Client: The target is large ribosomal subunit protein uL30: MSAKKSASKATVTVQQIGSPLRREPSQRQTLIGLGLNKMRRTKTLEDTPAVRGMINKVAHLVRVVDEA

The starting nanobody, numbered sequentially along its chain, is: QVQLVQSGGGLVQAGGSLRLSCAASVRIPGFFQVGWYRQAPGKQRELVADIAKHGKLYYADSGKGRFTISRDNAKNTVYLQMNRLKPEDTAVYYCHAVIIGDTIQRAWGQGTQVTVSS

A model of the two together, with the target as the first chain:
Amino acid sequence: MSAKKSASKATVTVQQIGSPLRREPSQRQTLIGLGLNKMRRTKTLEDTPAVRGMINKVAHLVRVVDEA
Amino acid sequence: QVQLVQSGGGLVQAGGSLRLSCAASVRIPGFFQVGWYRQAPGKQRELVADIAKHGKLYYADSGKGRFTISRDNAKNTVYLQMNRLKPEDTAVYYCHAVIIGDTIQRAWGQGTQVTVSS
Repeated sequence: MSAKKSASKATVTVQQIGSPLRREPSQRQTLIGLGLNKMRRTKTLEDTPAVRGMINKVAHLVRVVDEA
Repeated sequence: QVQLVQSGGGLVQAGGSLRLSCAASVRIPGFFQVGWYRQAPGKQRELVADIAKHGKLYYADSGKGRFTISRDNAKNTVYLQMNRLKPEDTAVYYCHAVIIGDTIQRAWGQGTQVTVSS
């Protein structure tokens, strides 16, 4: 019997892949708002308009990590 | 709706090479991220490589130095060139894309088997 993974509604996991150093201060604040403050740190977030906006704002500094 | 159609794959001897292709049904430039995952029998699916929206490349350690991801925007296609293949690379390879807009859309290709014999 396989354990059924409990499905979280609408989440996204992101990983920091770039440094906000030498970038506009708002980009660093956006990473902090995502819970990202260190290279390669991952964070699972609820898929909300605010989270999506933040991810798009720092699209060059983060990666989506999908579990499938 | 985004559709991803894969081609390539198959059986190859250790040390050999394969190129996987992934054609998108819509324009790729709008993708937040596009790349490749793989899943070996009994293992969790793992990221192999991807290309971020602004062209930044990522390679997982397992294929780093042997695998090259690229895209051809004119053909709306993403490629994974796999060189010096090892039996440990045997897996089903999946193309994966993410679009982040009013929702997060995820698309997966159908999967293609890569088998590396010793």

Consultant: Every structure and every effect on binding here comes from computation, with nothing measured.

Client: Is the mutant with F32->R and I104->V predicted to improve on the starting design?

Consultant: No, it is a predicted step backward. In the starting design, CDR1's F32 rests against target I55, A59 and V64, and CDR3's I104 against target V12, D47 and R52. The mutant has no reliable placement. A charge on a hydrophobic patch or a shorter side chain at 104 could each be responsible.

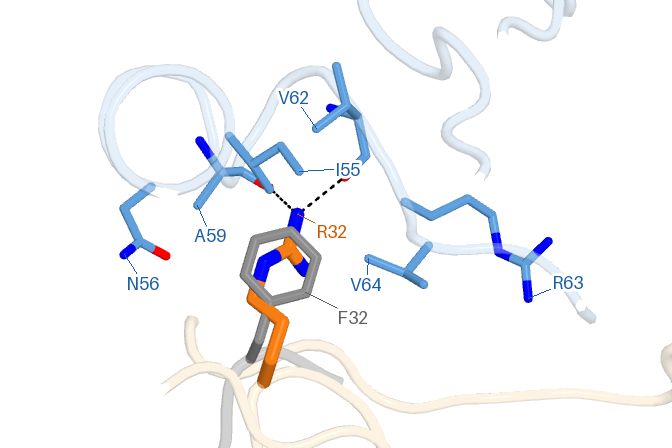
F32->R near target I55, A59 and V64, with the old side chain gray, the new one orange and target residues blue. These views use one predicted model apiece and draw its polar contacts as dashes; some don't hold up in repeat predictions, and the text doesn't count them.

Client: Is binding preserved with A52->L?

Consultant: Preserved and improved, the predictions say. This CDR2 alanine makes no lasting contact, whereas leucine reaches target I17, probably burying more hydrophobic surface. This mutant becomes the working design.

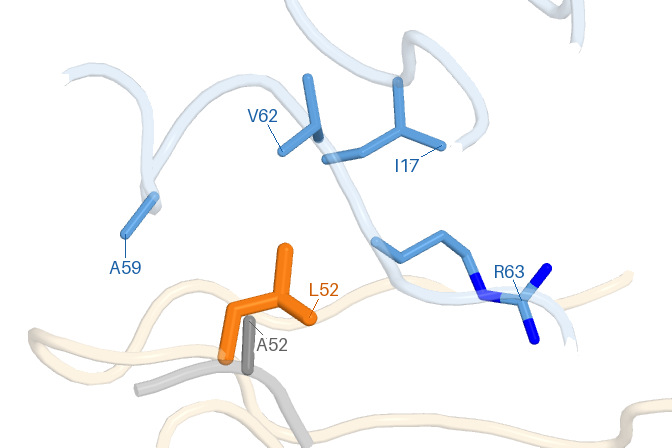
A52->L near target I17 and A59.

Client: Tell me if D102->E compromises binding.

Consultant: No, predicted binding is intact, though no better. Both versions of this CDR3 residue hydrogen-bond to target R52 through their backbone, so side-chain length seems to matter little. D102 stays.

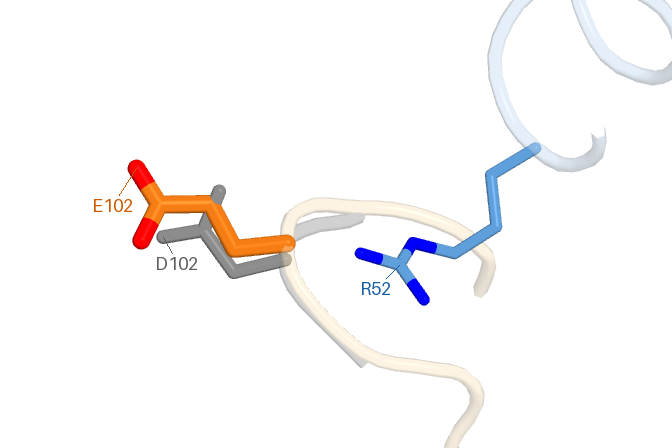
D102->E beside target R52.

Client: Is binding worse or better with Q33->P and Y58->D?

Consultant: Far worse, as modelled. CDR1's Q33 lies against target R63 and V64 and hydrogen-bonds to the V64 backbone, while CDR2's Y58 covers target I17 and R63. The mutant finds no convincing pose. Proline constrains the loop and aspartate removes a broad ring, but their effects can't be separated here.

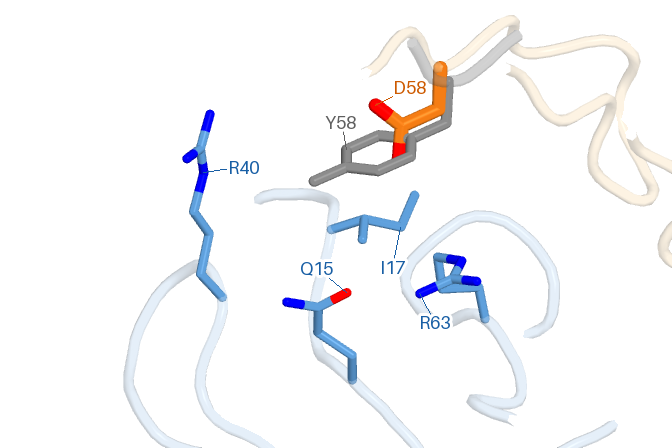
Y58->D, laid onto the earlier design's pose, near target I17, R40 and R63.

Client: Rank Y58->F against the working design.

Consultant: They look equivalent in predicted binding. Phenylalanine keeps the contacts with target I17 and R63, suggesting that the ring does the work and the hydroxyl is dispensable at this stage. Y58 stays.

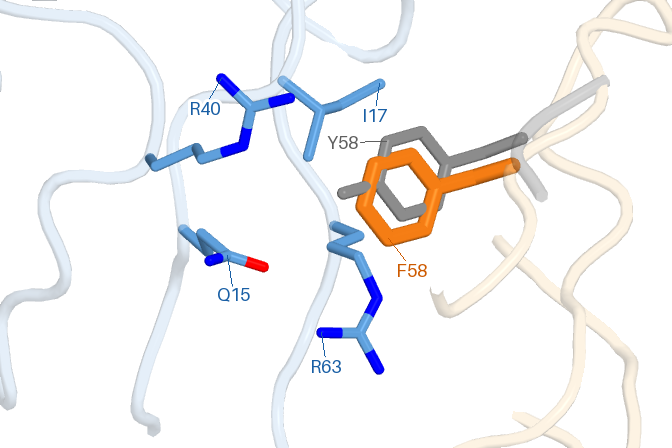
Y58->F near target I17 and R63.

Client: Rate H96->R: helps, hurts, or neutral?

Consultant: It is predicted to help. This CDR3 histidine touches and hydrogen-bonds to target D66. Arginine forms a salt bridge with D66 and hydrogen-bonds to the backbone of target V64 and D66, so its reach and charge appear to suit the spot. Binder Y58 also gains a hydrogen bond to target R40. The working design now carries L52 and R96.

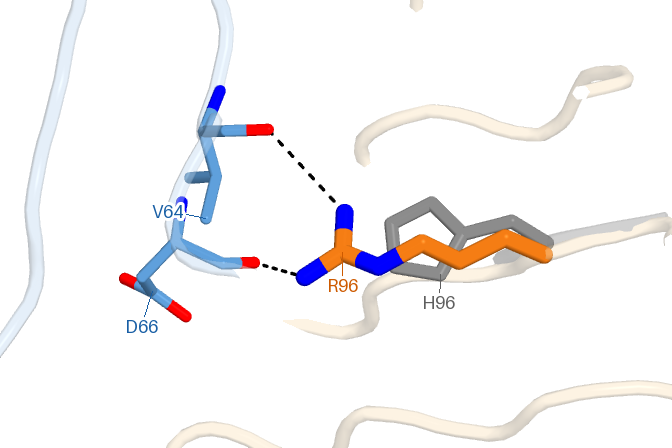
H96->R beside target V64 and D66.

Client: Would D50->E with R106->Y be an improvement?

Consultant: No, predicted binding drops. At CDR2 position 50, glutamate keeps aspartate's salt bridge with target R63. In CDR3, tyrosine leans on target V64 but gives up R106's salt bridge with target D66 and hydrogen bond to the target's T11 backbone. Binder Y37 and L47 also lose hold of R63, so either change may contribute.

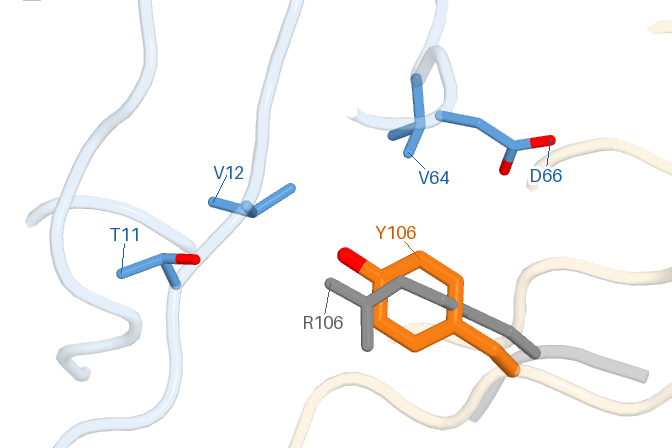
R106->Y near target T11, V64 and D66.

Client: Does binding survive D102->H and T103->S?

Consultant: Yes, it is essentially preserved in the prediction. Histidine keeps the backbone hydrogen bond to target R52. In CDR3, T103 only grazes R52, and serine only grazes it and target D47. Binder Y58 loses its bond to target R40 at no evident cost. Neither change is kept.

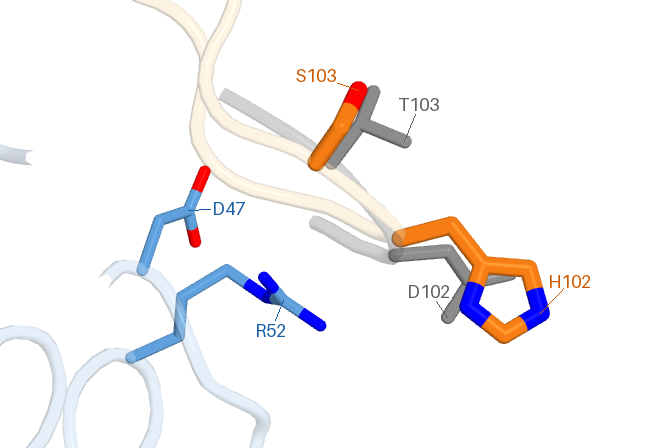
D102->H and T103->S near target D47 and R52.

Client: Does R106->T compromise binding?

Consultant: Yes, predicted binding is compromised. Threonine makes no stable contact, losing arginine's links to target T11 and D66. Binder R45 picks up a salt bridge with D66, but binder R96 loses its bond to that residue's backbone and sits near the like charge of target R63. Threonine is probably too short, and it lacks the charge.

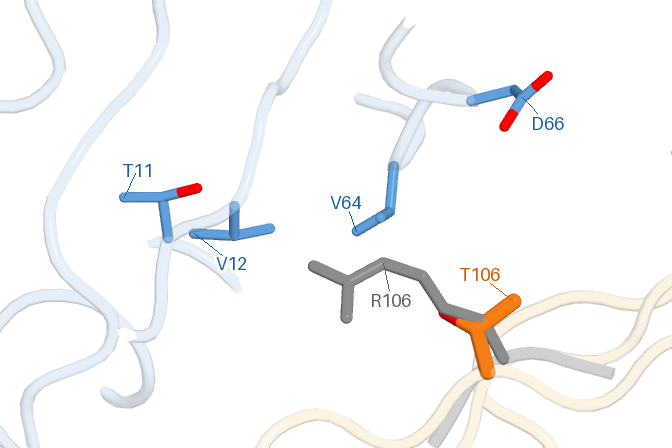
R106->T near target T11 and D66.

Client: With R96 now in place, is D102->E worse or better?

Consultant: Neither; predicted binding is about the same. The backbone hydrogen bond to target R52 again persists, and D102 stays.

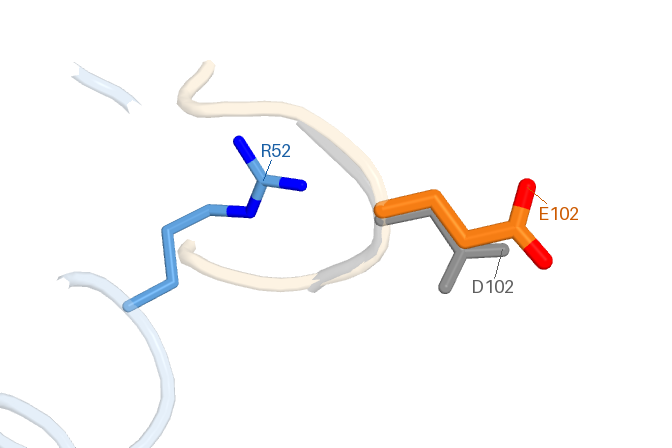
D102->E next to target R52.

Client: Which binds more strongly, the Q33->P mutant or the working design?

Consultant: The working design, by a wide predicted margin. Glutamine touches target V64 and hydrogen-bonds to its backbone; with proline, no dependable pose emerges. Proline has no hydrogen-bond donor and may distort CDR1. It is damaging enough alone that the earlier pairing says little about Y58->D.

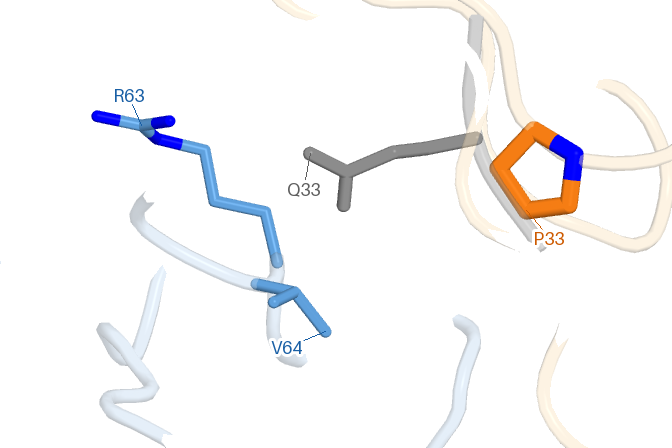
Q33->P near target R63 and V64.

Client: How do you rate D50->N with I104->T?

Consultant: The pair is predicted to hurt. Asparagine only brushes target R63, where aspartate makes a salt bridge. Threonine hydrogen-bonds to target D47 but gives up isoleucine's packing against target V12, D47 and R52. Binder R96 also loses its bond to the target's V64 backbone. Lost charge, lost hydrophobic bulk or both could explain it.

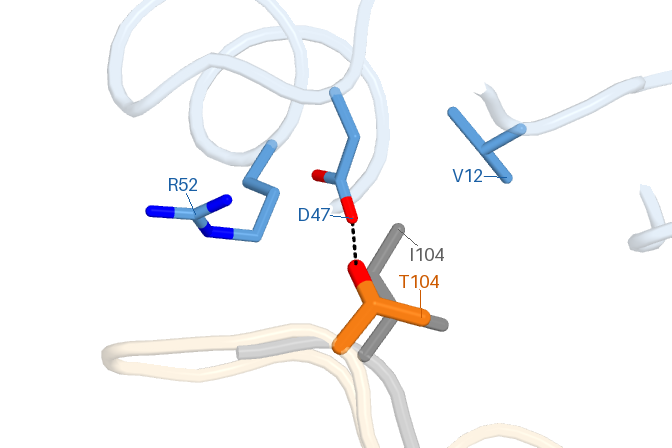
I104->T near target V12, D47 and R52.

Client: Do Y58->M and R106->K improve on the working design?

Consultant: No, they are a large predicted step backward. Methionine still meets target I17 and R63 but lacks tyrosine's bond to target R40. Lysine keeps the salt bridge with target D66 but loses the bond to the target's T11 backbone, and binder R96 lets go of the D66 backbone. A salt bridge at 106 may not suffice, though neither change is isolated.

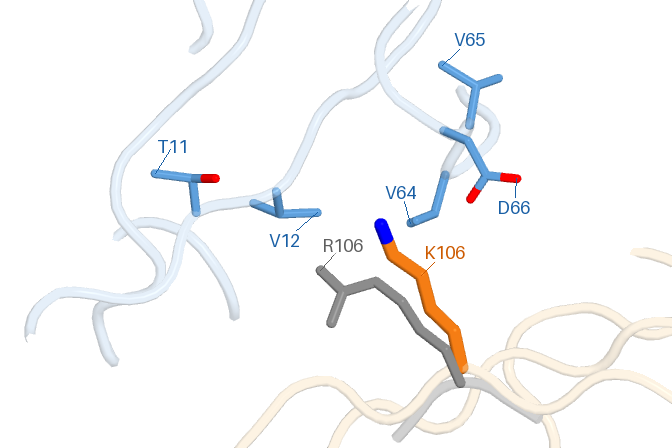
R106->K near target T11 and D66.

Client: Is binding preserved with R96->F?

Consultant: No, it is sharply reduced in the model. Phenylalanine holds no steady contact, whereas arginine bonds to the backbone of target V64 and D66 and pairs with D66's charge. A nonpolar ring can do neither. Binder Y37 also loses target R63, and binder Y58 loses target I17.

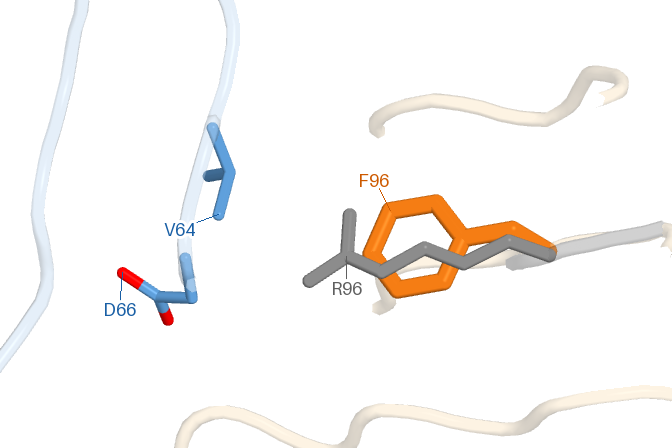
R96->F beside target V64 and D66.

Client: Tell me if D50->R with G101->E compromises binding.

Consultant: Yes, severely, according to the prediction. D50 pairs with target R63, and CDR3's G101 hydrogen-bonds to target R52 through its backbone. The mutant can't be placed with confidence. Arginine would plausibly repel R63, and replacing glycine may strain the loop, but their shares are unknown.

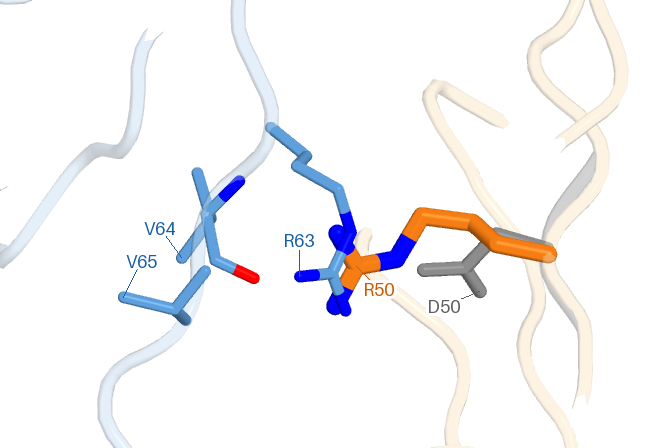
D50->R, laid onto the earlier design's pose, near target R63.

Client: Is binding worse or better with R96->Y and D102->E?

Consultant: Much worse, as predicted from the model. Tyrosine rests on target D66 without arginine's salt bridge or backbone bonds, while E102 keeps the backbone bond to target R52. Since D102->E is neutral alone, tyrosine is the likely cause, echoing phenylalanine.

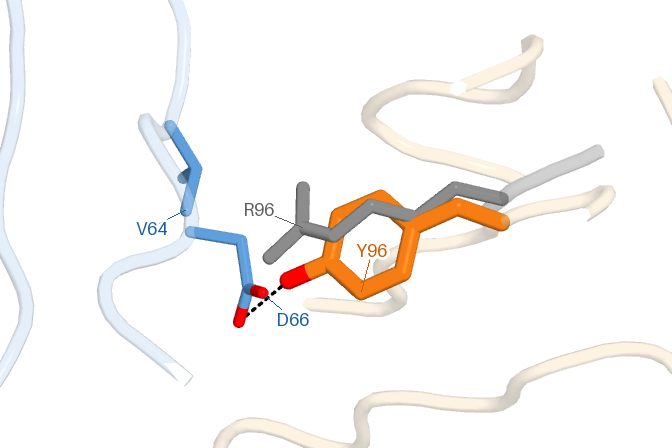
R96->Y beside target V64 and D66.

Client: Rank the mutant with H54->S and T103->R against the working design.

Consultant: The mutant appears stronger in the prediction. In CDR2, H54 has no lasting contact, while serine settles against target H60. R103 only skims target D47 and R52, much as threonine skims R52, but neighboring binder I104 gains a backbone hydrogen bond to D47. Binder K56 loses its bond to the H60 backbone. Neither change can take sole credit, and both join the working design.

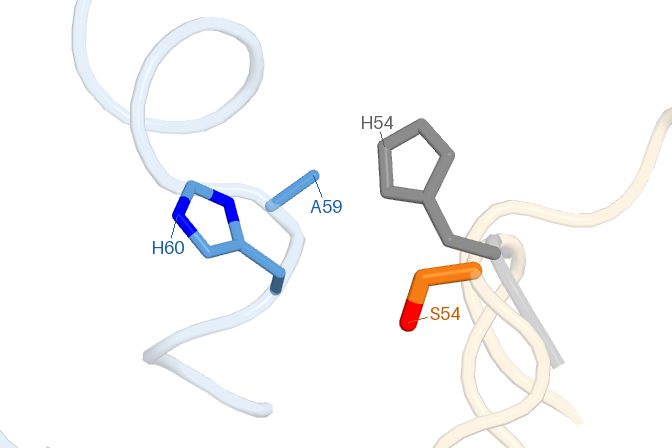
H54->S near target A59 and H60.

Client: Do S54->A and I104->Q help, hurt, or make no difference?

Consultant: They hurt predicted binding badly. Alanine loses serine's contact with target H60. Glutamine still touches target V12 and bonds to the target's T11 backbone, but abandons isoleucine's contacts with target D47 and R52. Binder R106 loses its own T11 bond, perhaps displaced, and binder R96 loses the target's D66 backbone. Both changes remain suspects.

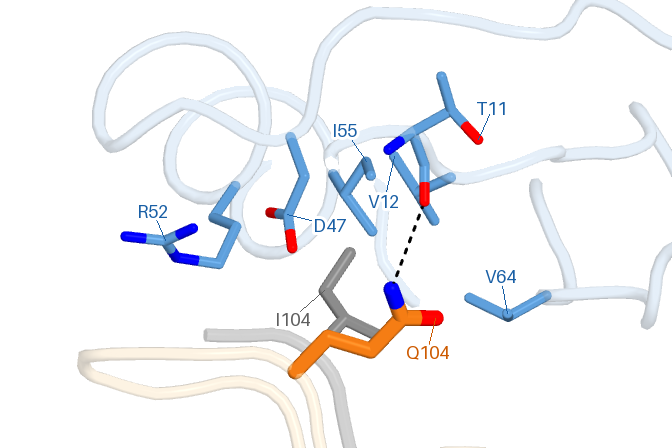
I104->Q near target T11, V12, D47 and R52.

Client: Is K56->I predicted to be an improvement?

Consultant: No, it is predicted to be roughly equal. This CDR2 lysine lies against target I17, and isoleucine lies against target H60 instead, apparently an even trade. K56 stays.

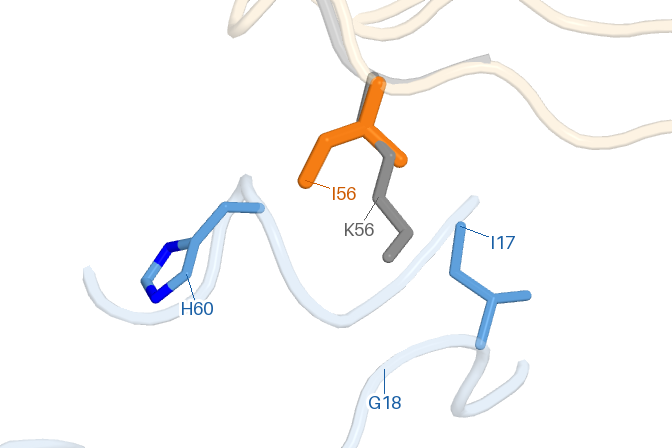
K56->I near target I17, G18 and H60.

Client: Which design is best overall?

Consultant: The one carrying A52->L, H54->S, H96->R and T103->R. It is predicted to bind far better than the start, with moderate confidence in the modelled interface.

Its sequence is: QVQLVQSGGGLVQAGGSLRLSCAASVRIPGFFQVGWYRQAPGKQRELVADILKSGKLYYADSGKGRFTISRDNAKNTVYLQMNRLKPEDTAVYYCRAVIIGDRIQRAWGQGTQVTVSS

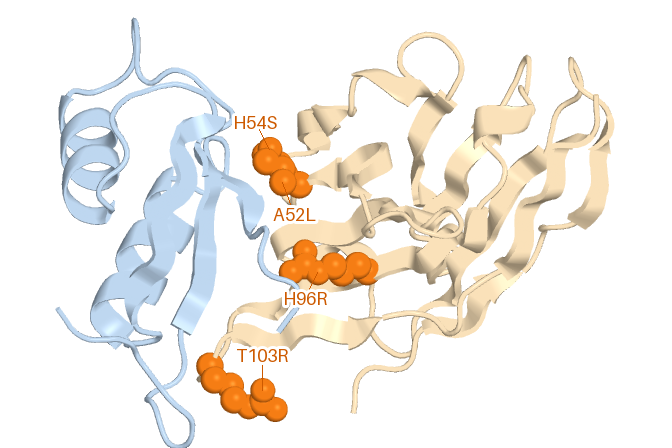
The final complex, with the target pale blue, the binder pale orange and side chains that differ from the start as orange spheres.

Client: What does this target want from a binder?

Consultant: The predictions favor long, positively charged hydrogen-bond donors around target D66. Binder R96 bonds to the V64 and D66 backbone, and binder R106 pairs with D66 while reaching T11. Avoid aromatics at 96 and threonine at 106. Binder Q33 also holds the V64 backbone, and proline there is strongly disfavored.

They favor leucine at binder 52 against target I17, and either tyrosine or phenylalanine at 58 over target I17 and R63. Changes made only in pairs give weaker support for keeping binder D50 opposite target R63, hydrophobic F32 on target I55, A59 and V64, and I104 against target V12, D47 and R52. The same caution applies to binder S54 by target H60 and its partner change, R103.

Binder G101 and D102 grip target R52 through their backbones. The predictions leave room for other side chains at binder 102 and 56, provided the surrounding contacts hold.